The starting design is an 89-residue helical minibinder that rests two helices against a mostly strand-built surface of its target, the gliding motility-associated protein GldM C-terminal domain-containing protein from Weeksellaceae. The structures and effects on binding all come from computation rather than experiment.

Target sequence: MKSIFFHSRWYLMCLLFFGYTQSFAQLSQNQEGSPAQCTQKLKLISDKMMFTQNRQEKPVKVDIIIDPLSSTIKTILQEPGQKVPSERIYQIKNMNCTVNDNFTFGRVIYSVASNNPDGSFSSGEFLLEATKRGLFFSNTIDPPQDKAIIPITKFEKL

Starting binder: GALTERKIRNIRKGNEFMQEQMAEVRAQPRPPLDRLENLADMLQQPLDGFRAQAAQTDDPAARAFYEKYARSHAALLAELEQLIREAKQ

The predicted pose of the binder on its target:
């Protein structure tokens, strides 16, 4: 019976539209023609990480450069006493932008890929989230004991 | 460390990822200089590592594996260095 497949497809679209409007917004924003504020090159600056499991804060100088037109995110981290910063470069594979023009409400989700220093493949997901309490950057797929949130203290449009 | 099947697969996938990045660059008439420089940076550290591993190992199969991926990364890096020179003109 092939009619159940067609009814299910239409029924699912109605359910997704009615019950999962945020899912439709996410799908429509997988395009590289994202809203103008999400195609702008950004520099995000912070001075700490906040670990969610144990609520500890770690002092660290953070620079994150997001360049959507070149499809890259560069992270530059420097702990106190570290002489050479830790730098990683990530390729943006997909971007889901629901943040407003001035980055005070909403989120940007970056699906990323990179190679580890040993040449092995790695993939991940970053979240830039704008809330009433501020702007936060995090890696969403880290296990709970490693999950950290970077509170952005200054951002610059480049 | 030891060259396990999982490590072999992950390094092969990493090489495929770099090949895909290069294919995207080759398809652009004027790839941005920053894009080229970022890719070159991504290739350098693994290249150095593959060469070091090939020099250190006593296992001929492991040496051949690391030499293969060192050659692959070196070739891409040489192509990027040429594109970077052209982009600066």
């Amino acid at each position: 019976m092939k009619s159940i497949f067609f009814h299910s497809r239409w029924y699912l679209m109605c359910l997704l539209f009615f019950g999962y409007t945020q899912s439709f917004a996410q799908l429509s924003q997988n395009q590289e023609g994202s809203p103008a504020q999400c195609t702008q090159k950004l520099k995000l600056i912070s001075d700490k990480m906040m670990f969610t499991q144990n609520r500890q804060e770690k002092p660290v100088k953070v620079d994150i450069i997001i360049d959507p037109l070149s499809s890259t995110i560069k992270t530059i981290l420097q702990e106190p006493g570290q002489k050479v910063p830790s730098e990683r470069i990530y390729q943006i594979k997909n971007m889901n932008c629901t943040v407003n023009d001035n980055f005070t409400f909403g989120r940007v989700i970056y699906s990323v890929a990179s190679n580890n220093p040993d040449g092995s493949f790695s993939s991940g997901e970053f979240l830039l989230e704008a809330t009433k309490r501020g702007l936060f950057f995090s890696n969403t797929i880290d296990p709970p004991q490693d999950k950290a949130i970077i509170p952005i203290t200054k951002f610059e449009k480049l | 460390g030891a060259l396990t099947e999982r490590k072999i697969r992950n390094i092969r996938k990493g090489n495929e990822f770099m090949q895909e990045q290069m294919a995207e660059v080759r398809a652009q008439p004027r790839p941005p200089l920053d894009r080229l420089e970022n890719l070159a940076d991504m290739l350098q550290q693994p290249l150095d590592g593959f060469r070091a591993q090939a020099a250190q190992t006593d296992d001929p199969a492991a040496r051949a594996f690391y030499e293969k991926y060192a050659r692959s990364h070196a070739a891409l890096l040489a192509e990027l260095e040429q594109l970077i020179r052209e982009a600066k003109q």

On binder helix 1, Asn10 hydrogen-bonds backbone to backbone with target Phe121, while Phe17 lies against target Gln91, Ala113, Ser114 and Phe121. On helix 2, Asn38 and Met42 cover target Ile89, and Pro46 and Phe50 meet target Gly119. Each mutant alters the current lead, initially this design, and is compared with it. Substitutions are always in the binder.

## Mutant 1

What follows from changing lysine 13 to leucine, phenylalanine 17 to histidine and arginine 35 to leucine?

Result: The modelled interaction gets much weaker. Leu13 still touches target Phe121, but His17 gives up target Gln91 and Ser114 while hydrogen-bonding to Asn115. Leu35 trades a hydrogen bond with target Gln91 for contact with Ser70. The smaller, more polar ring may cover this patch poorly, though its effect is not isolated.

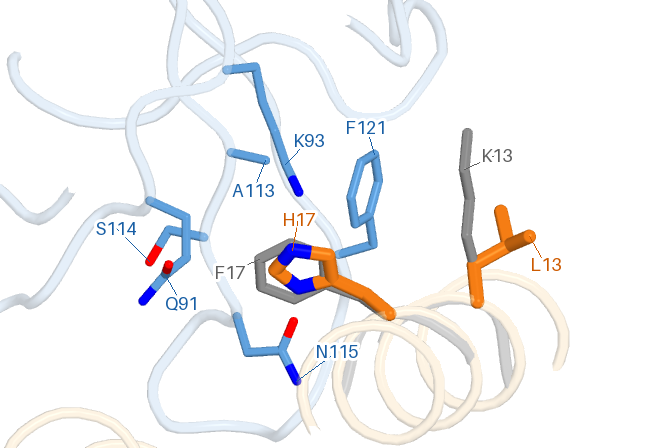
Phenylalanine 17 to histidine and lysine 13 to leucine near target Gln91, Asn115 and Phe121, with old side chains gray, new ones orange and target residues blue. Only one of the repeated predictions is pictured each time, with dashes for its possible hydrogen bonds; the discussion ignores those that don't recur across predictions.

## Mutant 2

How does methionine 18 to isoleucine fare alongside glutamate 24 to arginine?

Result: The pair is predicted to destabilize the complex. Ile18 sits more fully against target Asn115, but Arg24 finds no lasting partner. Glu24 grazed target Lys93, so the charge reversal may remove a mild attraction.

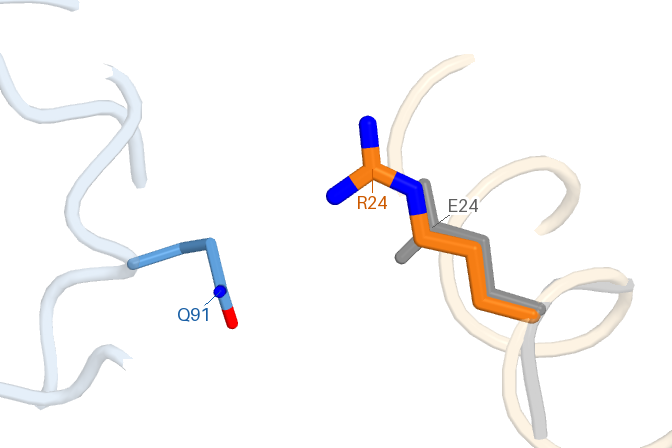
Glutamate 24 to arginine, with target Gln91.

## Mutant 3

What happens with lysine 13 to isoleucine and methionine 18 to arginine?

Result: A large destabilization is predicted. The old helix 1 residues touched target Phe121 and, faintly, Asn115. The mutant cannot be placed reliably, so there are no new contacts to explain the loss.

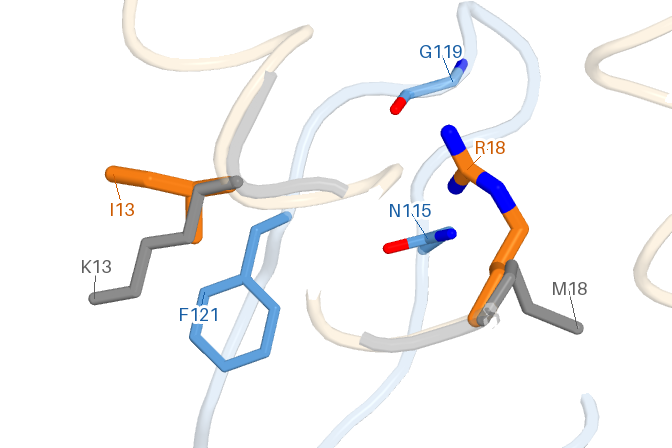
Lysine 13 to isoleucine and methionine 18 to arginine, near target Asn115 and Phe121.

## Mutant 4

What do lysine 13 to tyrosine, aspartate 34 to glutamate and arginine 35 to lysine do?

Result: The modelled interaction gets weaker. Tyr13 stays against target Phe121. The longer Glu34 forms a salt bridge with target Lys41 but remains near the like-charged target Asp67, and Lys35 lacks arginine's hydrogen bond to target Gln91. A new salt bridge does not guarantee a net gain.

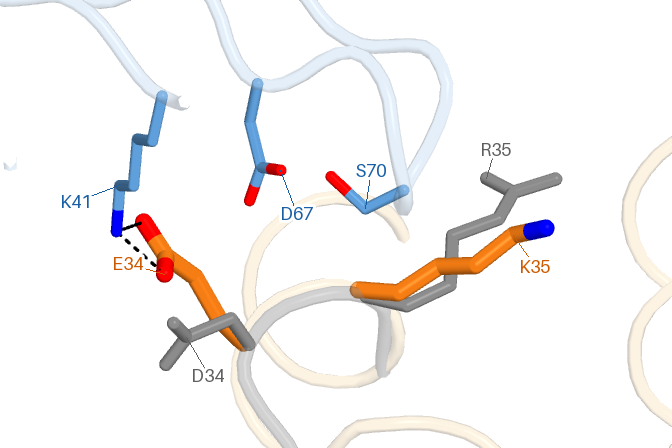
Aspartate 34 to glutamate and arginine 35 to lysine, with target Lys41, Asp67 and Ser70.

## Mutant 5

What comes of lysine 13 to arginine with aspartate 41 to lysine?

Result: These substitutions are predicted to stabilize the complex, and both enter the current lead. Arg13 keeps the contact with target Phe121. Where Asp41 only brushed target Ile89, binder Lys41 lies against it and forms a salt bridge with target Glu87, despite the nearby positive Lys74. Binder Asn38 also hydrogen-bonds to that target lysine. The charge reversal plausibly helps, but is not tested alone.

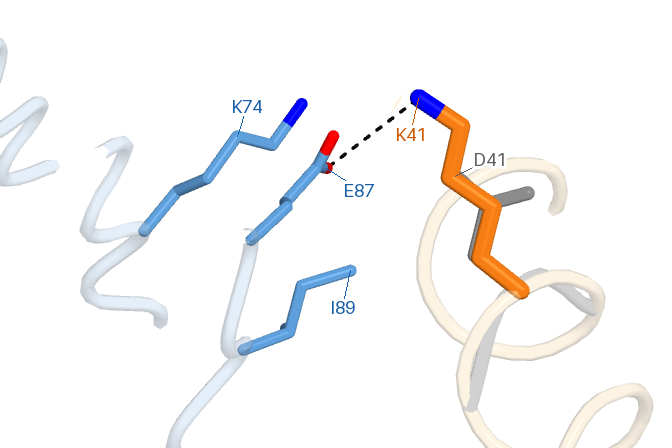
Aspartate 41 to lysine, with target Lys74, Glu87 and Ile89.

## Mutant 6

How does the complex respond to isoleucine 11 to serine and arginine 13 to asparagine?

Result: It is predicted to be far less stable, and no dependable arrangement emerges. Ile11 and Arg13 rested on target Ser120 and Phe121. Shorter polar side chains may support helix 1 less well there.

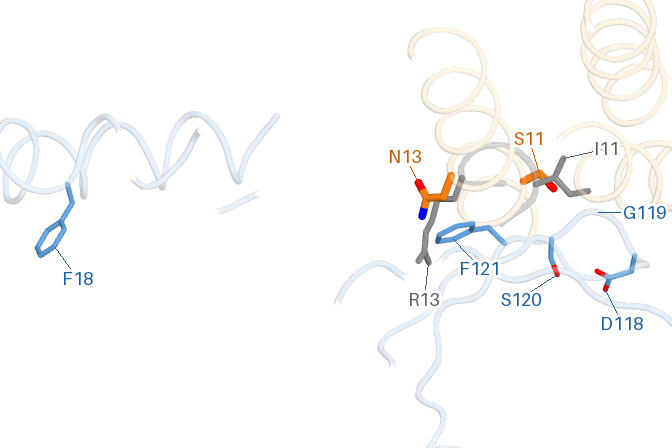
Isoleucine 11 to serine and arginine 13 to asparagine, near target Ser120 and Phe121.

## Mutant 7

What is the effect of glutamate 20 to isoleucine?

Result: The modelled interaction is essentially unchanged, and the substitution is not kept. Neither side chain at this helix 1 position engages the target consistently, which probably explains why swapping charge for hydrophobic bulk matters little.

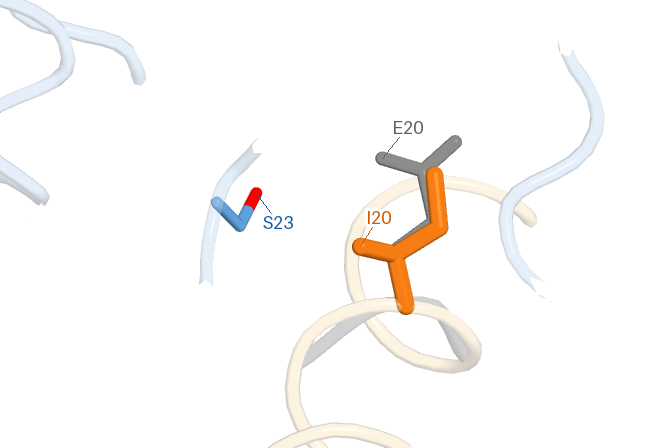
Glutamate 20 to isoleucine, with target Ser23.

## Mutant 8

What follows from asparagine 10 to glutamine, proline 32 to asparagine and glutamine 45 to tryptophan?

Result: The modelled interaction gets stronger, and all three join the current lead. Gln10 preserves the backbone bond to target Phe121, and Asn32, in a loop, makes a new contact with target Ser70. Where Gln45 touched target Pro117, Trp45 spreads over Glu87 and Ile89, a hydrophobic side chain suited to its broad ring. Binder Asn38 gains a hydrogen bond to target Thr72. The credit cannot be divided.

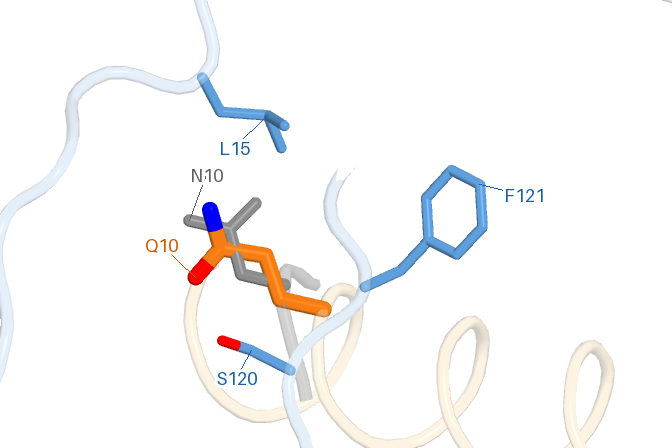
Asparagine 10 to glutamine, with target Ser120 and Phe121.

## Mutant 9

What does arginine 35 to glutamine do?

Result: Predicted stability stays about level, and Arg35 is retained. Gln35 lets go of target Ser70 and binder Asn38 loses its bond to target Thr72, while binder Gln21 gains one to target Gln91. These shifts may offset each other.

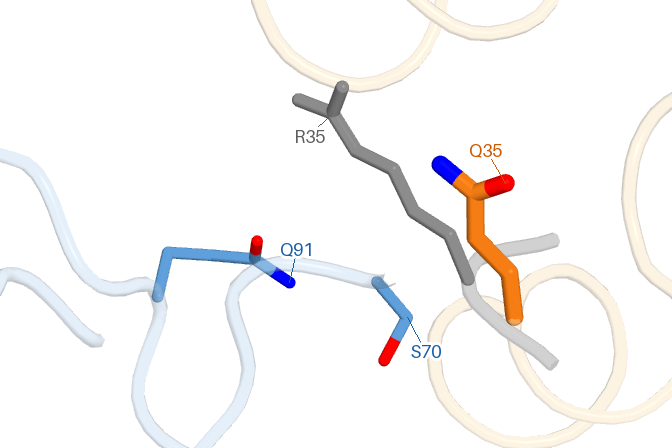
Arginine 35 to glutamine, with target Ser70 and Gln91.

## Mutant 10

How do glutamate 20 to aspartate, aspartate 34 to leucine and phenylalanine 50 to histidine fare?

Result: They are predicted to destabilize the complex greatly. Asp20 has no stable contact, and Leu34 removes a like-charge pairing with target Asp67 but hardly reaches the surface. His50 still meets target Gly119, while binder Trp45 slips off target Ile89. That lost packing may contribute.

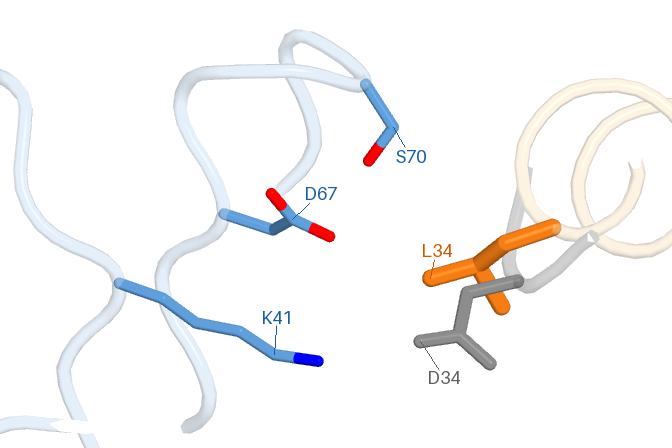
Aspartate 34 to leucine, with target Lys41, Asp67 and Ser70.

## Mutant 11

What happens with glutamine 10 to threonine, glycine 14 to histidine and methionine 42 to tryptophan?

Result: The modelled interaction weakens sharply, leaving no trustworthy placement. Gln10 and Gly14 made backbone hydrogen bonds to target Phe121 and Asn115, and Met42 covered target Ile89. Bulky rings at 14 and 42 may not fit such close quarters.

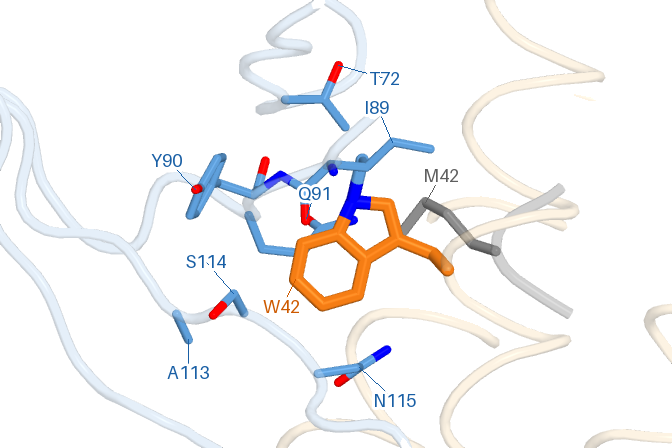
Methionine 42 to tryptophan, with target Ile89, Gln91 and Asn115.

## Mutant 12

What comes of glutamate 24 to aspartate with asparagine 38 to tryptophan?

Result: The complex is predicted to lose much of its stability. Asp24 no longer grazes target Lys93. Trp38 touches target Thr72 and Ile89 without asparagine's hydrogen bond, and binder Lys41 leaves target Ile89. Although contacts appear elsewhere, the large ring may crowd its helix 2 neighbor.

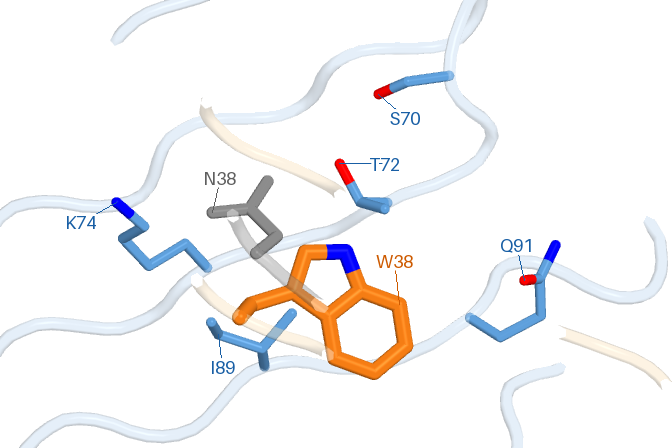
Asparagine 38 to tryptophan, with target Thr72, Lys74 and Ile89.

## Mutant 13

What do arginine 13 to histidine, glutamine 21 to phenylalanine and phenylalanine 50 to methionine do?

Result: The modelled interaction becomes far weaker. The three positions keep their target partners, Phe121, Gln91 and Gly119 respectively, and binder Lys7 even gains a salt bridge with target Asp118. The contacts do not account for the decline.

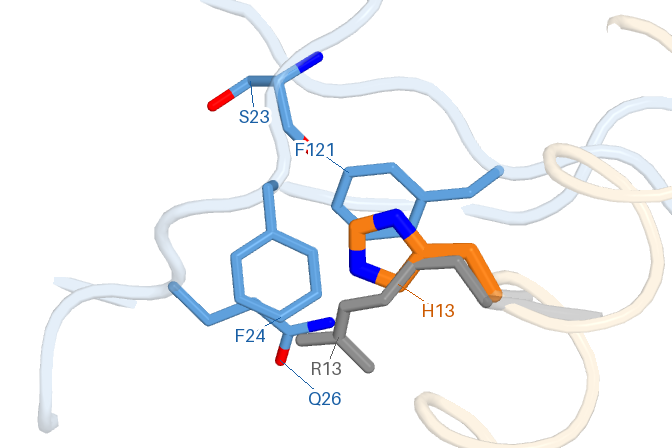
Arginine 13 to histidine, with target Phe24 and Phe121.

## Mutant 14

What is the effect of glycine 49 to tyrosine?

Result: This substitution is predicted to stabilize the complex and enters the current lead. Gly49 had no lasting contact, whereas Tyr49 reaches from helix 2 to Asp118 in a target loop. Binder Phe17 and Met18 settle against target Asn115, and Met42 against Ser114, although binder Gly14 loses its bond to Asn115. The ring probably fills unused space, and replacing glycine may also steady the helix.

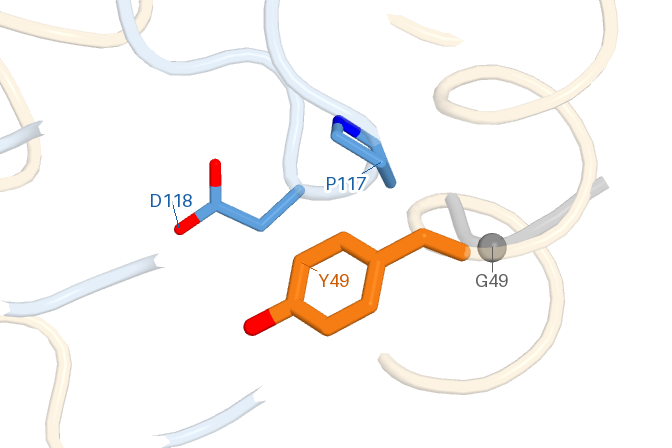
Glycine 49 to tyrosine, with target Pro117 and Asp118.

## Mutant 15

What follows from arginine 6 to valine, arginine 13 to glutamate and glycine 14 to serine?

Result: The modelled interaction gets much weaker. Position 6 stays out of contact. Glu13 now only skims target Phe121, Ser14 presses against it, and binder Gln10 loses its backbone bond there. Binder Phe17 and Pro46 also leave target Asn115 and Pro117. Even a small side chain at 14 may wedge helix 1 away.

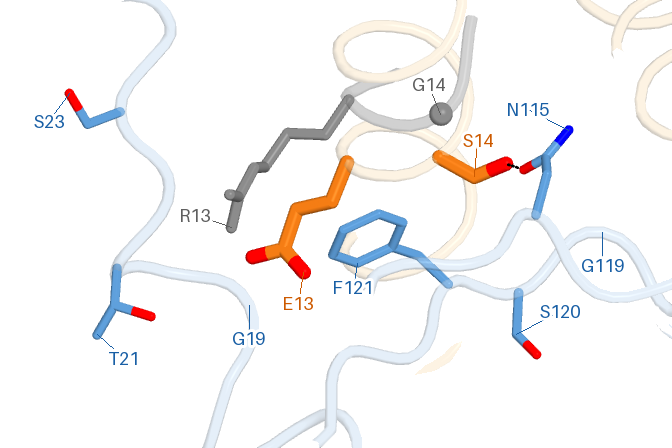
Glycine 14 to serine and arginine 13 to glutamate, with target Asn115, Gly119, Ser120 and Phe121.

## Mutant 16

How does arginine 13 to glutamate fare with asparagine 38 to serine?

Result: Little change in stability is predicted, and neither is kept. Glu13 maintains contact with target Phe121. Ser38 leaves target Thr72 but stays on Ile89, and binder Arg35 hydrogen-bonds to target Gln91. Glutamate is tolerated here, casting more suspicion on Ser14 in mutant 15.

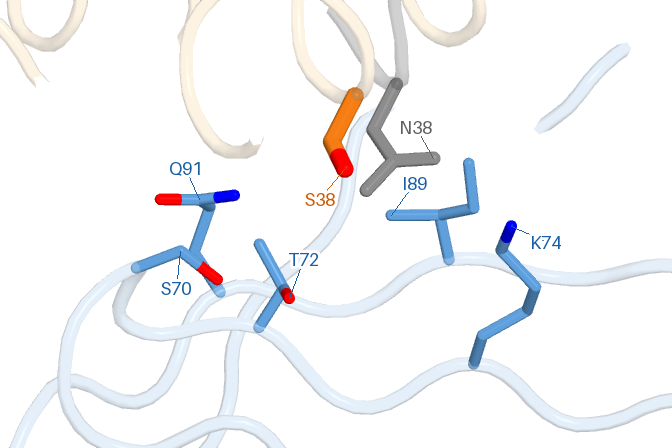
Asparagine 38 to serine, with target Thr72 and Ile89.

## Mutant 17

What happens with arginine 13 to phenylalanine and glutamine 21 to methionine?

Result: The pair is predicted to destabilize the complex. Phe13 stays on target Phe121 and Met21 fits closer to target Gln91, but binder Phe17 leaves target Asn115. Binder Met42 loses both target Ser114 and a backbone hydrogen bond to Asn115, suggesting that the helices sit less snugly.

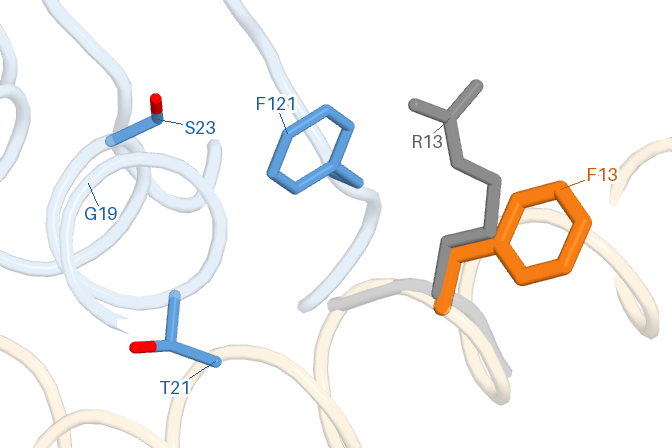
Arginine 13 to phenylalanine, with target Ser23 and Phe121.

## What the predictions favor

The best design overall is mutant 14, carrying Gln10, Arg13, Asn32, Lys41, Trp45 and Tyr49. Its interface is confidently modelled, and its predicted interaction is far stronger than the starting design's.

Final binder: GALTERKIRQIRRGNEFMQEQMAEVRAQPRPNLDRLENLAKMLQWPLDYFRAQAAQTDDPAARAFYEKYARSHAALLAELEQLIREAKQ

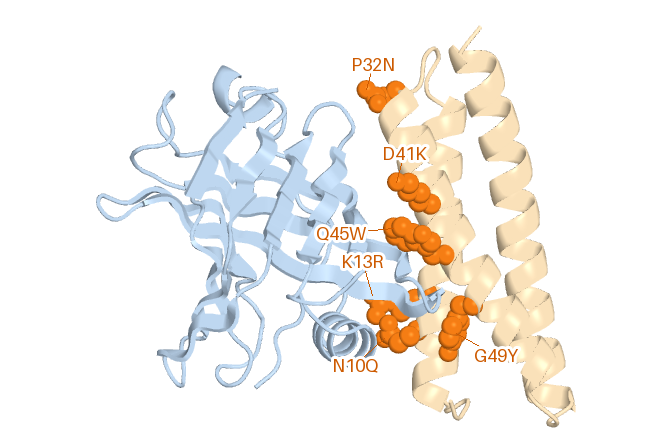
The final complex, with the target pale blue, the binder pale orange and side chains that differ from the start as orange spheres.

On binder helix 1, the predictions favor a backbone bond from position 10 to target Phe121, glycine at 14, and phenylalanine at 17 across target Gln91 and Ala113 to Asn115. Position 13 can accept either charge, and 20 appears permissive.

On helix 2, they favor surrounding target Ile89 with a compact polar residue at 38, methionine at 42, tryptophan at 45, and lysine at 41 paired with target Glu87. Pro46, Tyr49 and Phe50 cover target Pro117 to Gly119. Only the tyrosine's predicted benefit is shown in isolation.

The changes to avoid, each seen only in combination, are a side chain at 14, tryptophan at 38 or 42, and replacement of Ile11, Phe17 or Phe50. The modelled complex seems to benefit from added bulk where there is room, provided both helices stay closely seated.